Biochemist: The target is a GNAT family acetyltransferase from Microbacteriaceae, or possibly one domain of it: MTSYTPPRALTRRDKVGKFDCGVDSLNSWFRTLALRNQESGASRTFITLDGEGRIAGFYSLSSFSIVKAEVGNAGLGMPDPTPATLIGRLAVHVDHRGQGLGVSLLRDTVERAIRVSLEIGSAAIIAHDRDESVVSFYEQFGFARLGGDRKTLMIPMGDAVATIRSLETES

The starting design is an 80-residue minibinder: MKNFDFKNNKYFGITLKRNLKRLQKRYPGIELTDEYLDDVIKELQEKADSYPEFEKAKSKIEIIHNGLEYAHLIIAERLK

Predicted starting complex, target first:
């Protein structure tokens, strides 16, 4: 059974050129822009490695804000603008599909977003649907589509905490 | 989307300013004046048609996210 490392921040020493998640735009961004965006402060990218030290998957997080009027009913009770944490991208290498790694990365992403919210304040986690194959994972985790934008999903931070705690009691 | 107006989008402007304020402690060369931010946004707007990610964007939030990434890259290049 392949064991995957706990996700850690991408560094300049990591070999990104062979990563392939089967989605060309995600491959291109990861290979050419992920580190640059990390260095510019636009996002932070976290990677997991397989037993041979190859990158098996990644996700990226950014600070974001939502104008409350654009969130519809999901934004009731949130400040305006609503501070948010964006899961900008999440991908699994084609060789590592079907092993639960995508769900494991999403759980790690949500746990990290919760920790970040304790330090800088964030009312929600937002995800883009850049890869339609992962939408069901977000929905299973309690994310819901934003009213006017069918490609964007959101979970309020309190619900994210509750979901993580529920997973801990079931294990 | 070629017609997206970053300067007049509240969502883009609020997010960019908040991000840069947070980064200013690490990078003291970052300026928060309206004049500087307007100039960065002008450069972004001029270059937006050349960025292939904007042609592929499928939602306003995706366009705004891509715009923020490129605005950060413009600022990072200016700081070199």
């Amino acid at each position: 059974m392949t064991s995957y490392t706990p996700p850690r921040a991408l560094t300049r020493r990591d070999k990104v050129g062979k990563f392939d998640c089967g989605v060309d735009s995600l491959n291109s961004w990861f290979r050419t822009l992920a580190l640059r965006n990390q260095e510019s402060g636009a996002s932070r990218t976290f990677i997991t490695l397989d037993g041979e030290g190859r990158i098996a998957g990644f996700y990226s997080l950014s600070s974001f804000s939502i104008v409350k009027a654009e969130v519809g009913n999901a934004g009731l009770g949130m400040p305006d603008p609503t501070p948010a944490t964006l899961i900008g991208r999440l991908a699994v290498h084609v060789d590592h599909r079907g092993q639960g790694l995508g769900v494991s990365l999403l759980r790690d992403t949500v746990e990290r977003a919760i920790r970040v919210s304790l330090e800088i304040g964030s009312a929600a986690i937002i995800a883009h649907d850049r890869d339609e194959s992962v939408v069901s994972f977000y929905e299973q985790f309690g994310f819901a589509r934003l009213g006017g934008d069918r490609k964007t999903l959101m979970i309020p931070m309190g619900d994210a905490v509750a979901t993580i705690r529920s997973l801990e009691t079931e294990s | 989307m070629k017609n997206f107006d970053f300067k007049n989008n509240k969502y883009f402007g609020i997010t960019l300013k908040r991000n840069l304020k947070r980064l200013q402690k690490r990078y003291p060369g970052i300026e928060l004046t309206d004049e500087y931010l307007d100039d960065v946004i002008k450069e972004l707007q001029e270059k937006a048609d050349s960025y292939p990610e904007f042609e592929k964007a499928k939602s306003k939030i995706e366009i705004i996210h891509n715009g923020l990434e490129y605005a950060h890259l413009i600022i990072a290049e200016r700081l070199k």

Where do they meet?

Structural biologist: Binder helices 1 and 4 lie against the target's strand from S62 to I66. Helix 4 also reaches target H128, R89 and R130, and the stretch from R36 to A42. All structures and outcomes here are computed, not measured. We compare each variant with the template, meaning the best design so far.

Biochemist: Binder H72 hydrogen-bonds to the backbone of target S40 and rests against G41 and A42. Does H72M reduce affinity?

Structural biologist: No, it's predicted to raise it, and this becomes the template. M72 lies against all three residues without the hydrogen bond. A flexible, nonpolar chain probably fits these small residues better than a ring. Elsewhere, binder I61 gains contact with target D149, and binder H65 trades its hydrogen bond from target R130 to H128.

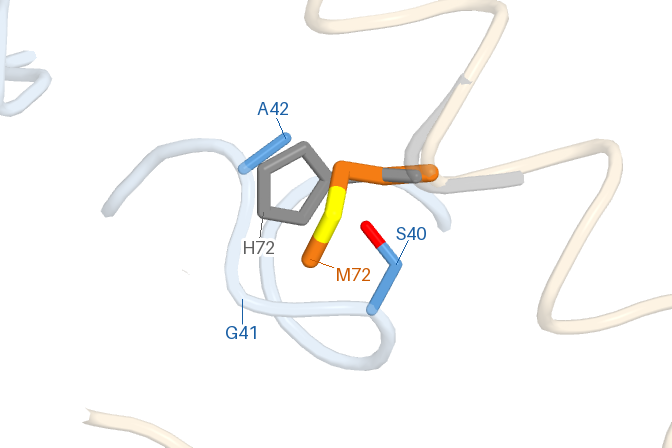
H72M beside target S40, G41 and A42, with the old side chain gray, the new one orange and target residues blue. Each close-up shows one of several predicted models, with close polar atoms joined by dashes; the text goes by what most predictions agree on, which may be fewer bonds.

Biochemist: Binder I64 sits against target F64. Would I64V make the binder better?

Structural biologist: Probably not; predicted binding looks unchanged, so the template stays. Valine still reaches the ring, suggesting that isoleucine's extra carbon adds little.

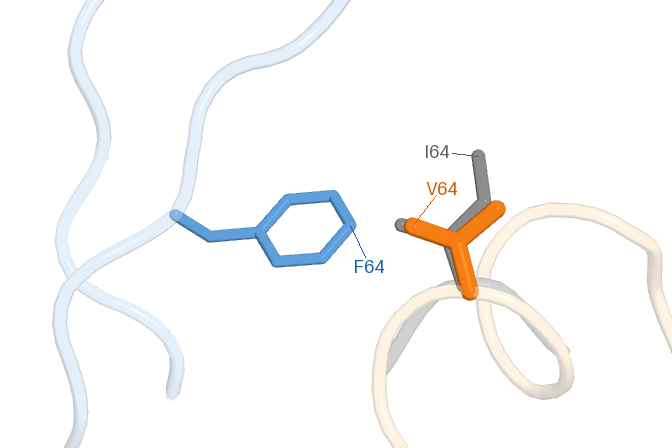
I64V next to target F64.

Biochemist: Binder A76 has no consistent contact in this template. Is A76K positive, negative or null for affinity?

Structural biologist: Strongly negative, most likely, with no reliable predicted complex. The alanine lay against target S40 in the starting design, so a long, charged side chain may have too little room there.

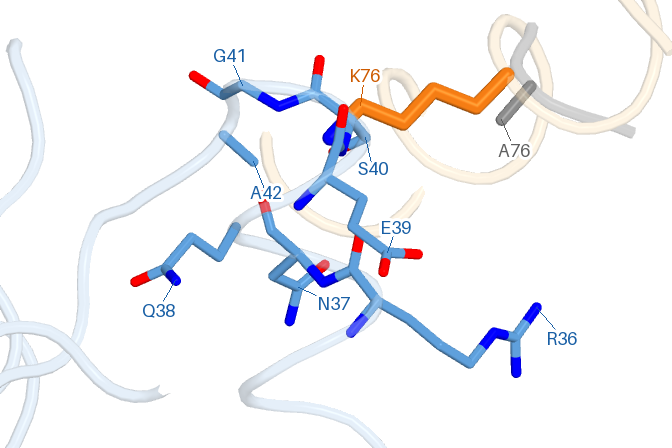
A76K laid onto the template's pose, near target R36 through A42.

Biochemist: Binder R22 hydrogen-bonds to target S63. Does R22H make this a weaker binder?

Structural biologist: No, predicted binding is about the same, and we keep the template. Histidine makes no lasting contact, so that hydrogen bond seems dispensable.

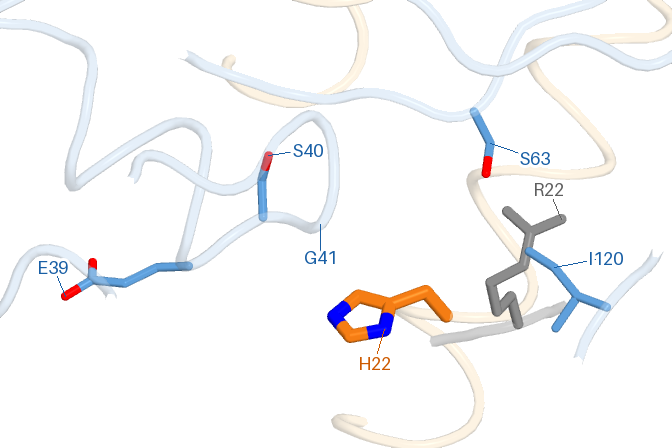
R22H with target E39, S40, G41, S63 and I120.

Biochemist: E53, in binder helix 3, only grazes target L33. Suppose we introduce E53L. What happens to binding?

Structural biologist: It's predicted to decrease, so we leave that out. Leucine merely brushes target W29 and L33, and binder M72 loses contact with target S40. The leucine may be too exposed to be useful, though the contacts don't settle it.

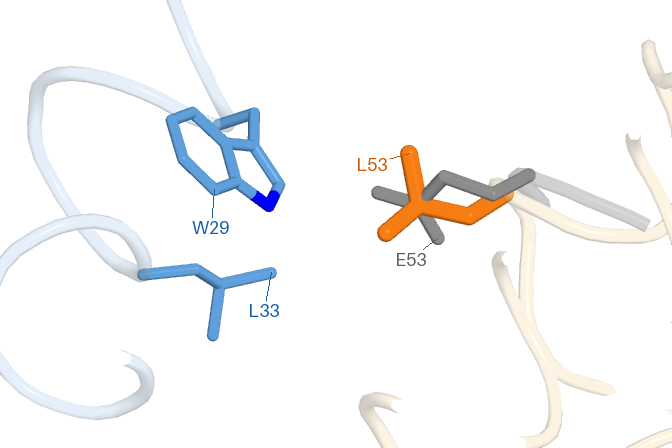
E53L near target W29 and L33.

Biochemist: Binder K56 just brushes target S25. Does K56D strengthen the hold?

Structural biologist: Yes, modelled binding is stronger, and this is the new template. D56 settles against the serine, and binder N66 gains a hydrogen bond to target R89. With target R89 and R130 at the site, replacing a positive charge with a negative one may help.

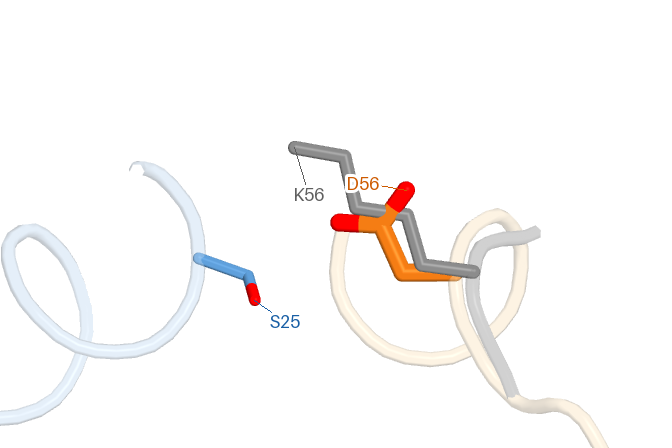
K56D beside target S25.

Biochemist: Binder K60 makes only glancing contact with target D149. Does K60D reduce affinity?

Structural biologist: No, predicted affinity stays about as it is, and so does the template. D60 has no regular partner. Its neighbors lose contacts with target D149 and K151, while binder H65 and E69 gain others, so the changes may cancel.

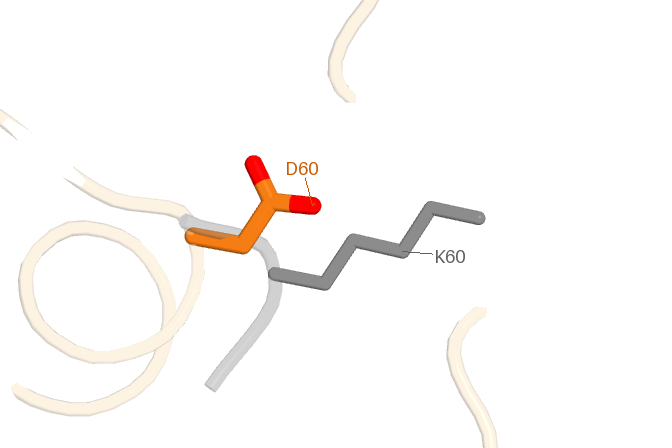
K60D, with no target residue close enough to draw.

Biochemist: Binder L68 leans on target F64. Would L68E improve things?

Structural biologist: Probably not; it looks far worse, and no convincing complex is predicted. Burying a carboxylate against a phenyl ring would strip away its water without supplying a polar partner.

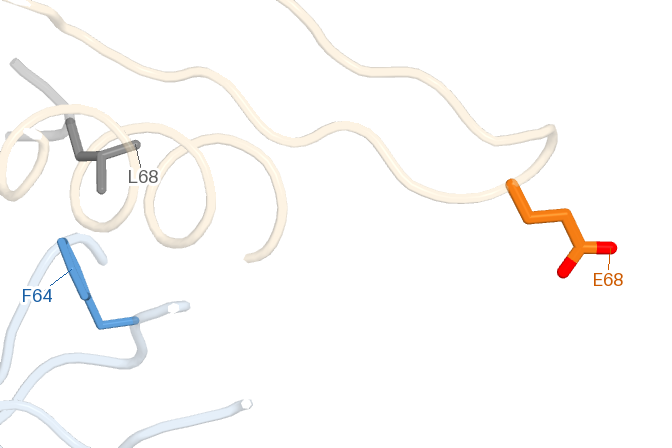
L68E laid onto the template's pose, beside target F64.

Biochemist: Binder L23 touches target G41, and binder D56 touches target S25. Binder E69 hydrogen-bonds to target W29 and N37 and forms a salt bridge with R89. How do you rate L23F, D56E and E69I together?

Structural biologist: Very negative, most likely; the prediction finds no dependable binding arrangement. Isoleucine can't make any of glutamate's polar bonds, so E69I is a suspect, but three simultaneous changes don't isolate it.

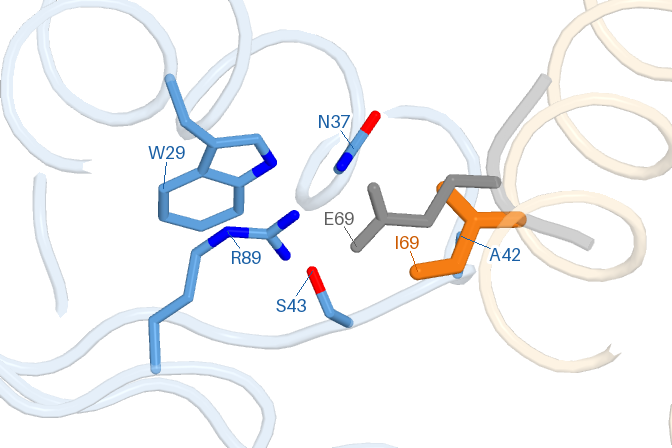
E69I among target W29, N37, A42 and R89.

Biochemist: Binder D56 meets target S25, binder N66 hydrogen-bonds to target R89, and binder L73 lies along target R36. Do D56Q, N66E and L73E together make a weaker binder?

Structural biologist: Yes, weaker by prediction, so none is kept. E66 and E73 form salt bridges with target R130 and R36, respectively, but Q56 loses its contact. Binder L68 also comes off target F64, and binder E69 loses its bond to target W29. The new charge pairs may not repay those losses.

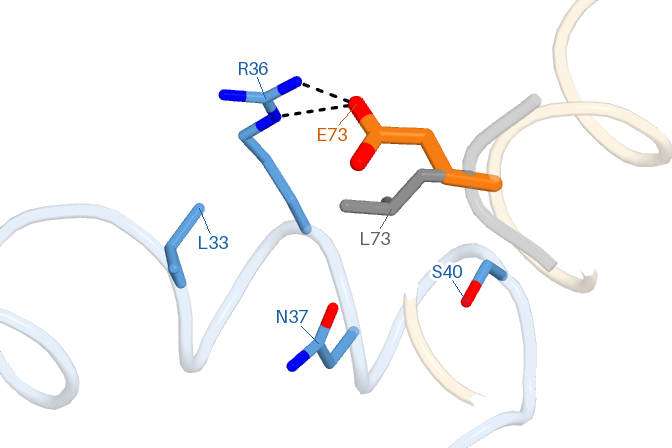
L73E with target L33, R36, N37 and S40.

Biochemist: Binder R22 now only skims target S63 and I120. Binder I61 nestles against target F64, D149 and T152, and binder E69 holds target W29, N37 and R89. What happens with R22Y, I61L and E69P?

Structural biologist: Predicted binding falls sharply, leaving no credible complex. Proline removes the carboxylate and could distort helix 4, while leucine branches differently from isoleucine. We can't apportion the blame.

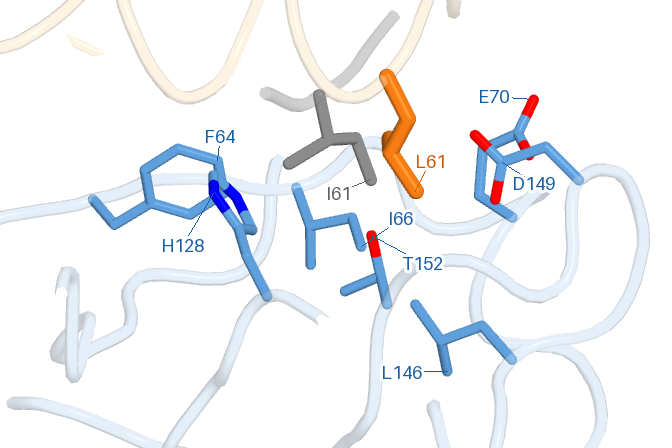
I61L among target F64, I66, H128, D149 and T152.

Biochemist: Binder R22 and E69 have those same contacts, and binder L73 rests on target R36. Do R22E, E69D and L73A together strengthen the hold?

Structural biologist: No, it's expected to be much weaker, with no well-defined complex. Aspartate keeps the charge but may be too short to reach its partners, and alanine would cover less of the target arginine. Either could matter, as could the charge reversal at binder position 22.

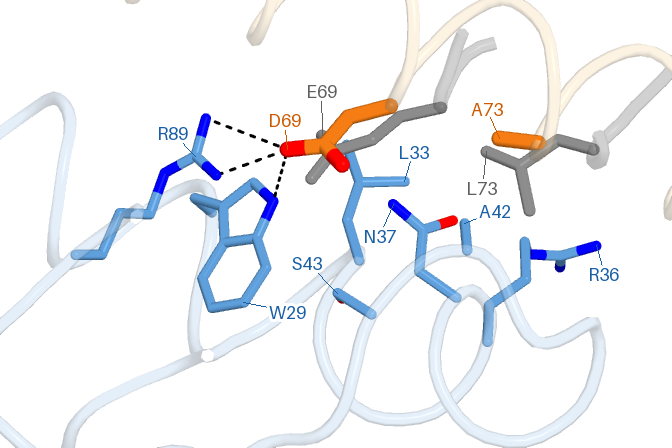
E69D and L73A near target W29, R36, N37 and R89.

Biochemist: Take binder L73 alone, against target R36. Does L73E reduce affinity?

Structural biologist: Yes, greatly, according to the prediction, which gives no trustworthy complex. Arginine has a hydrocarbon stem as well as a charged tip, and leucine's nonpolar contact seems worth more than a salt bridge. Why the earlier triple variant containing L73E suffered less is unclear.

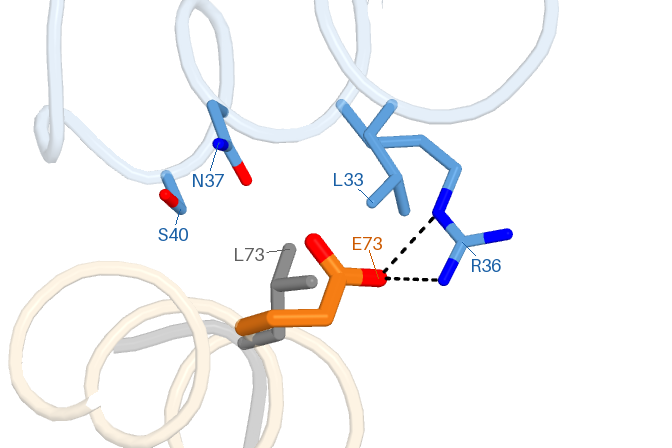
L73E on its own, with target L33, R36, N37 and S40.

Biochemist: Binder M72 contacts target S40 and A42. Would M72Y make the binder better?

Structural biologist: Probably not; it's modelled as far worse. Tyrosine touches target G41 and A42, but binder E69 loses its hydrogen bond to target N37, and binder T15 leaves target F64. A bulky ring may prop the helix out of position, consistent with methionine outdoing histidine here.

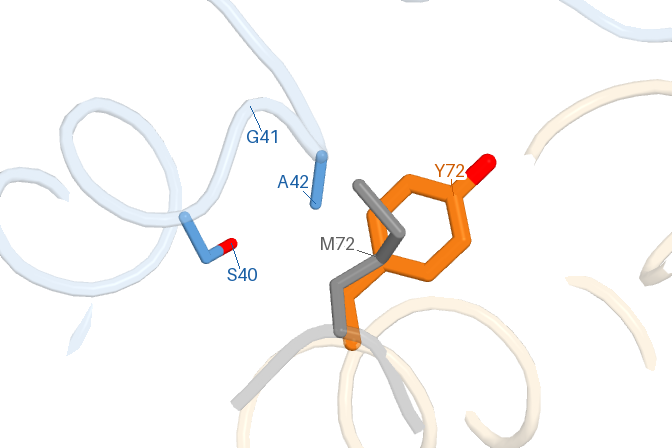
M72Y against target S40, G41 and A42.

Biochemist: Binder F12 has no stable target contact, binder R26 hydrogen-bonds to the backbone of target Q38 and E39, and binder I64 touches target F64. Rate F12L, R26N and I64V together.

Structural biologist: Positive, most likely, and all three enter the template. L12 and N26 make no steady target contact, and V64 stays on the ring. Binder N19 now meets target F64 and hydrogen-bonds to the side chain and backbone of target S65, while binder T15 and R18 let go of those residues. Helix 1 may be seated better. I64V alone was neutral, but we can't credit any one substitution.

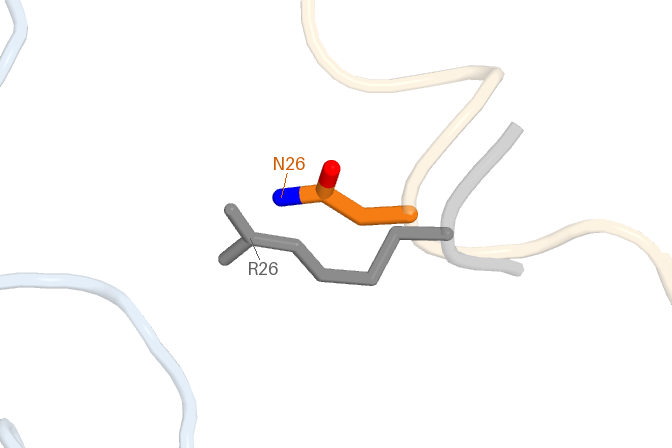
R26N with the old binder laid onto the new pose and no target residue close enough to draw.

Biochemist: Binder Y11 rests on target V67, binder I61 on target F64, I66, D149 and T152, and binder L68 on target F64. Do Y11H, I61Q and L68Y make a weaker binder?

Structural biologist: Yes, far weaker in the prediction, so the template stands. H11 loses its contact. Q61 keeps target I66 and D149 but gives up F64 and T152, while Y68 touches target F64 and A42. Binder H65 also loses its bond to target H128. Poorer nonpolar packing is a plausible cause, though the individual effects can't be separated.

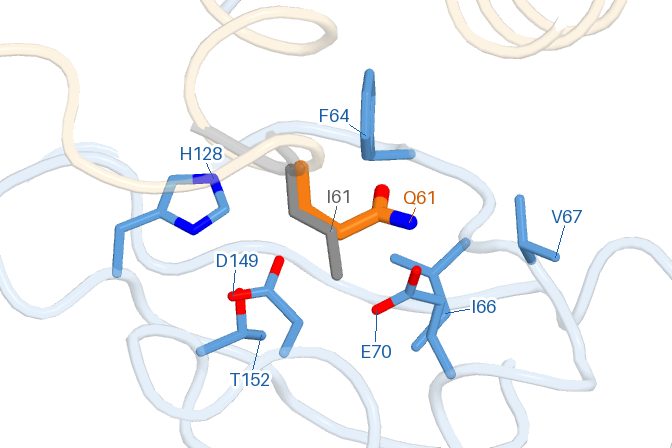
I61Q among target F64, I66, D149 and T152.

Biochemist: S59, in the binder loop before helix 4, hydrogen-bonds to target D149 and touches K151. What happens if we introduce S59A?

Structural biologist: Computed binding drops steeply, and no reliable complex emerges. Only a hydroxyl is removed, so its bond to the aspartate may be important. A serine there could also cap and stabilize the start of the helix.

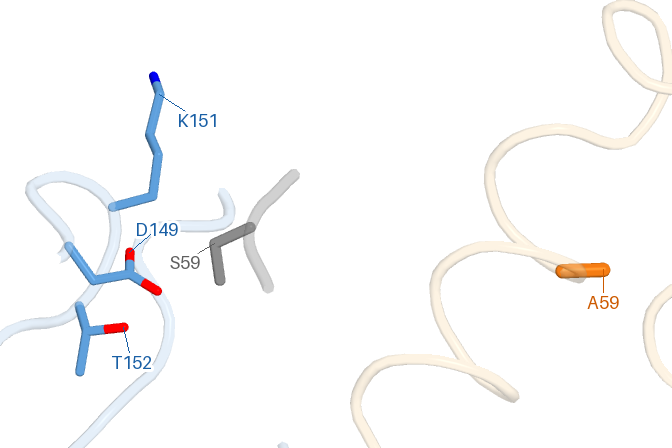
S59A laid onto the template's pose, near target D149, K151 and T152.

Biochemist: Binder L23 has no persistent contact in the current template. Does L23F alone strengthen the hold?

Structural biologist: Yes, predicted binding strengthens, and we carry it forward. F23 reaches target S63, and binder R22 gains contact with target F64. The larger ring probably fills a gap. That suggests L23F wasn't the problem alongside D56E and E69I, although the template has changed since.

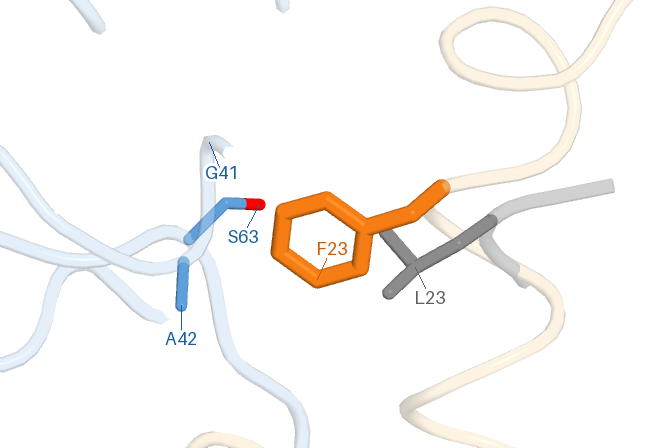
L23F beside target G41, A42 and S63.

Biochemist: Which design is best overall?

Structural biologist: That one, carrying F12L, L23F, R26N, K56D, I64V and H72M. It's predicted to bind far better than the starting design, with a confidently modelled interface: MKNFDFKNNKYLGITLKRNLKRFQKNYPGIELTDEYLDDVIKELQEKADSYPEFEDAKSKIEIVHNGLEYAMLIIAERLK

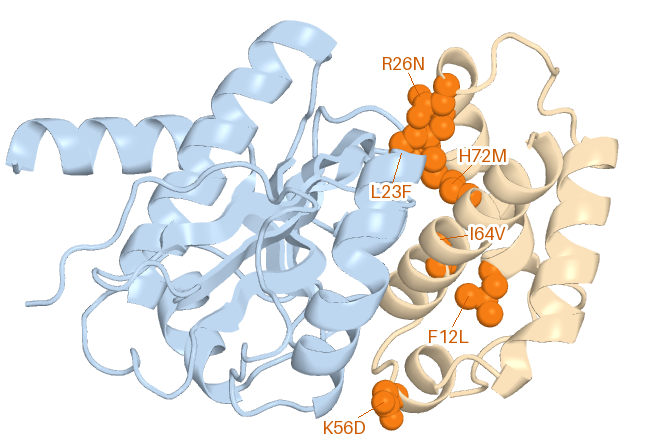
The final complex, with the target pale blue, the binder pale orange and side chains that differ from the start as orange spheres.

Biochemist: So what does this target want from a binder?

Structural biologist: The predictions favor nonpolar cover for target F64, from binder I61, L68 and either valine or isoleucine at 64, with binder H65 alongside, bonding to target H128. They favor flexible methionine at binder position 72 against target S40 to A42, leucine at 73 along target R36, and phenylalanine at 23 against target S63.

Among polar contacts, they favor binder S59 bonding to target D149, and aspartate over lysine at binder position 56. Binder N19 bonds to target S65, and binder E62 pairs with target R130, though neither was varied. Binder E69, spanning target W29, N37 and R89, looks worth keeping, but it was only replaced alongside other changes. Binder positions 22 and 60 each tolerated a single substitution.

The predictions argue against glutamate at binder position 68 or 73, lysine at 76, tyrosine at 72, leucine at 53, and removing the hydroxyl at 59.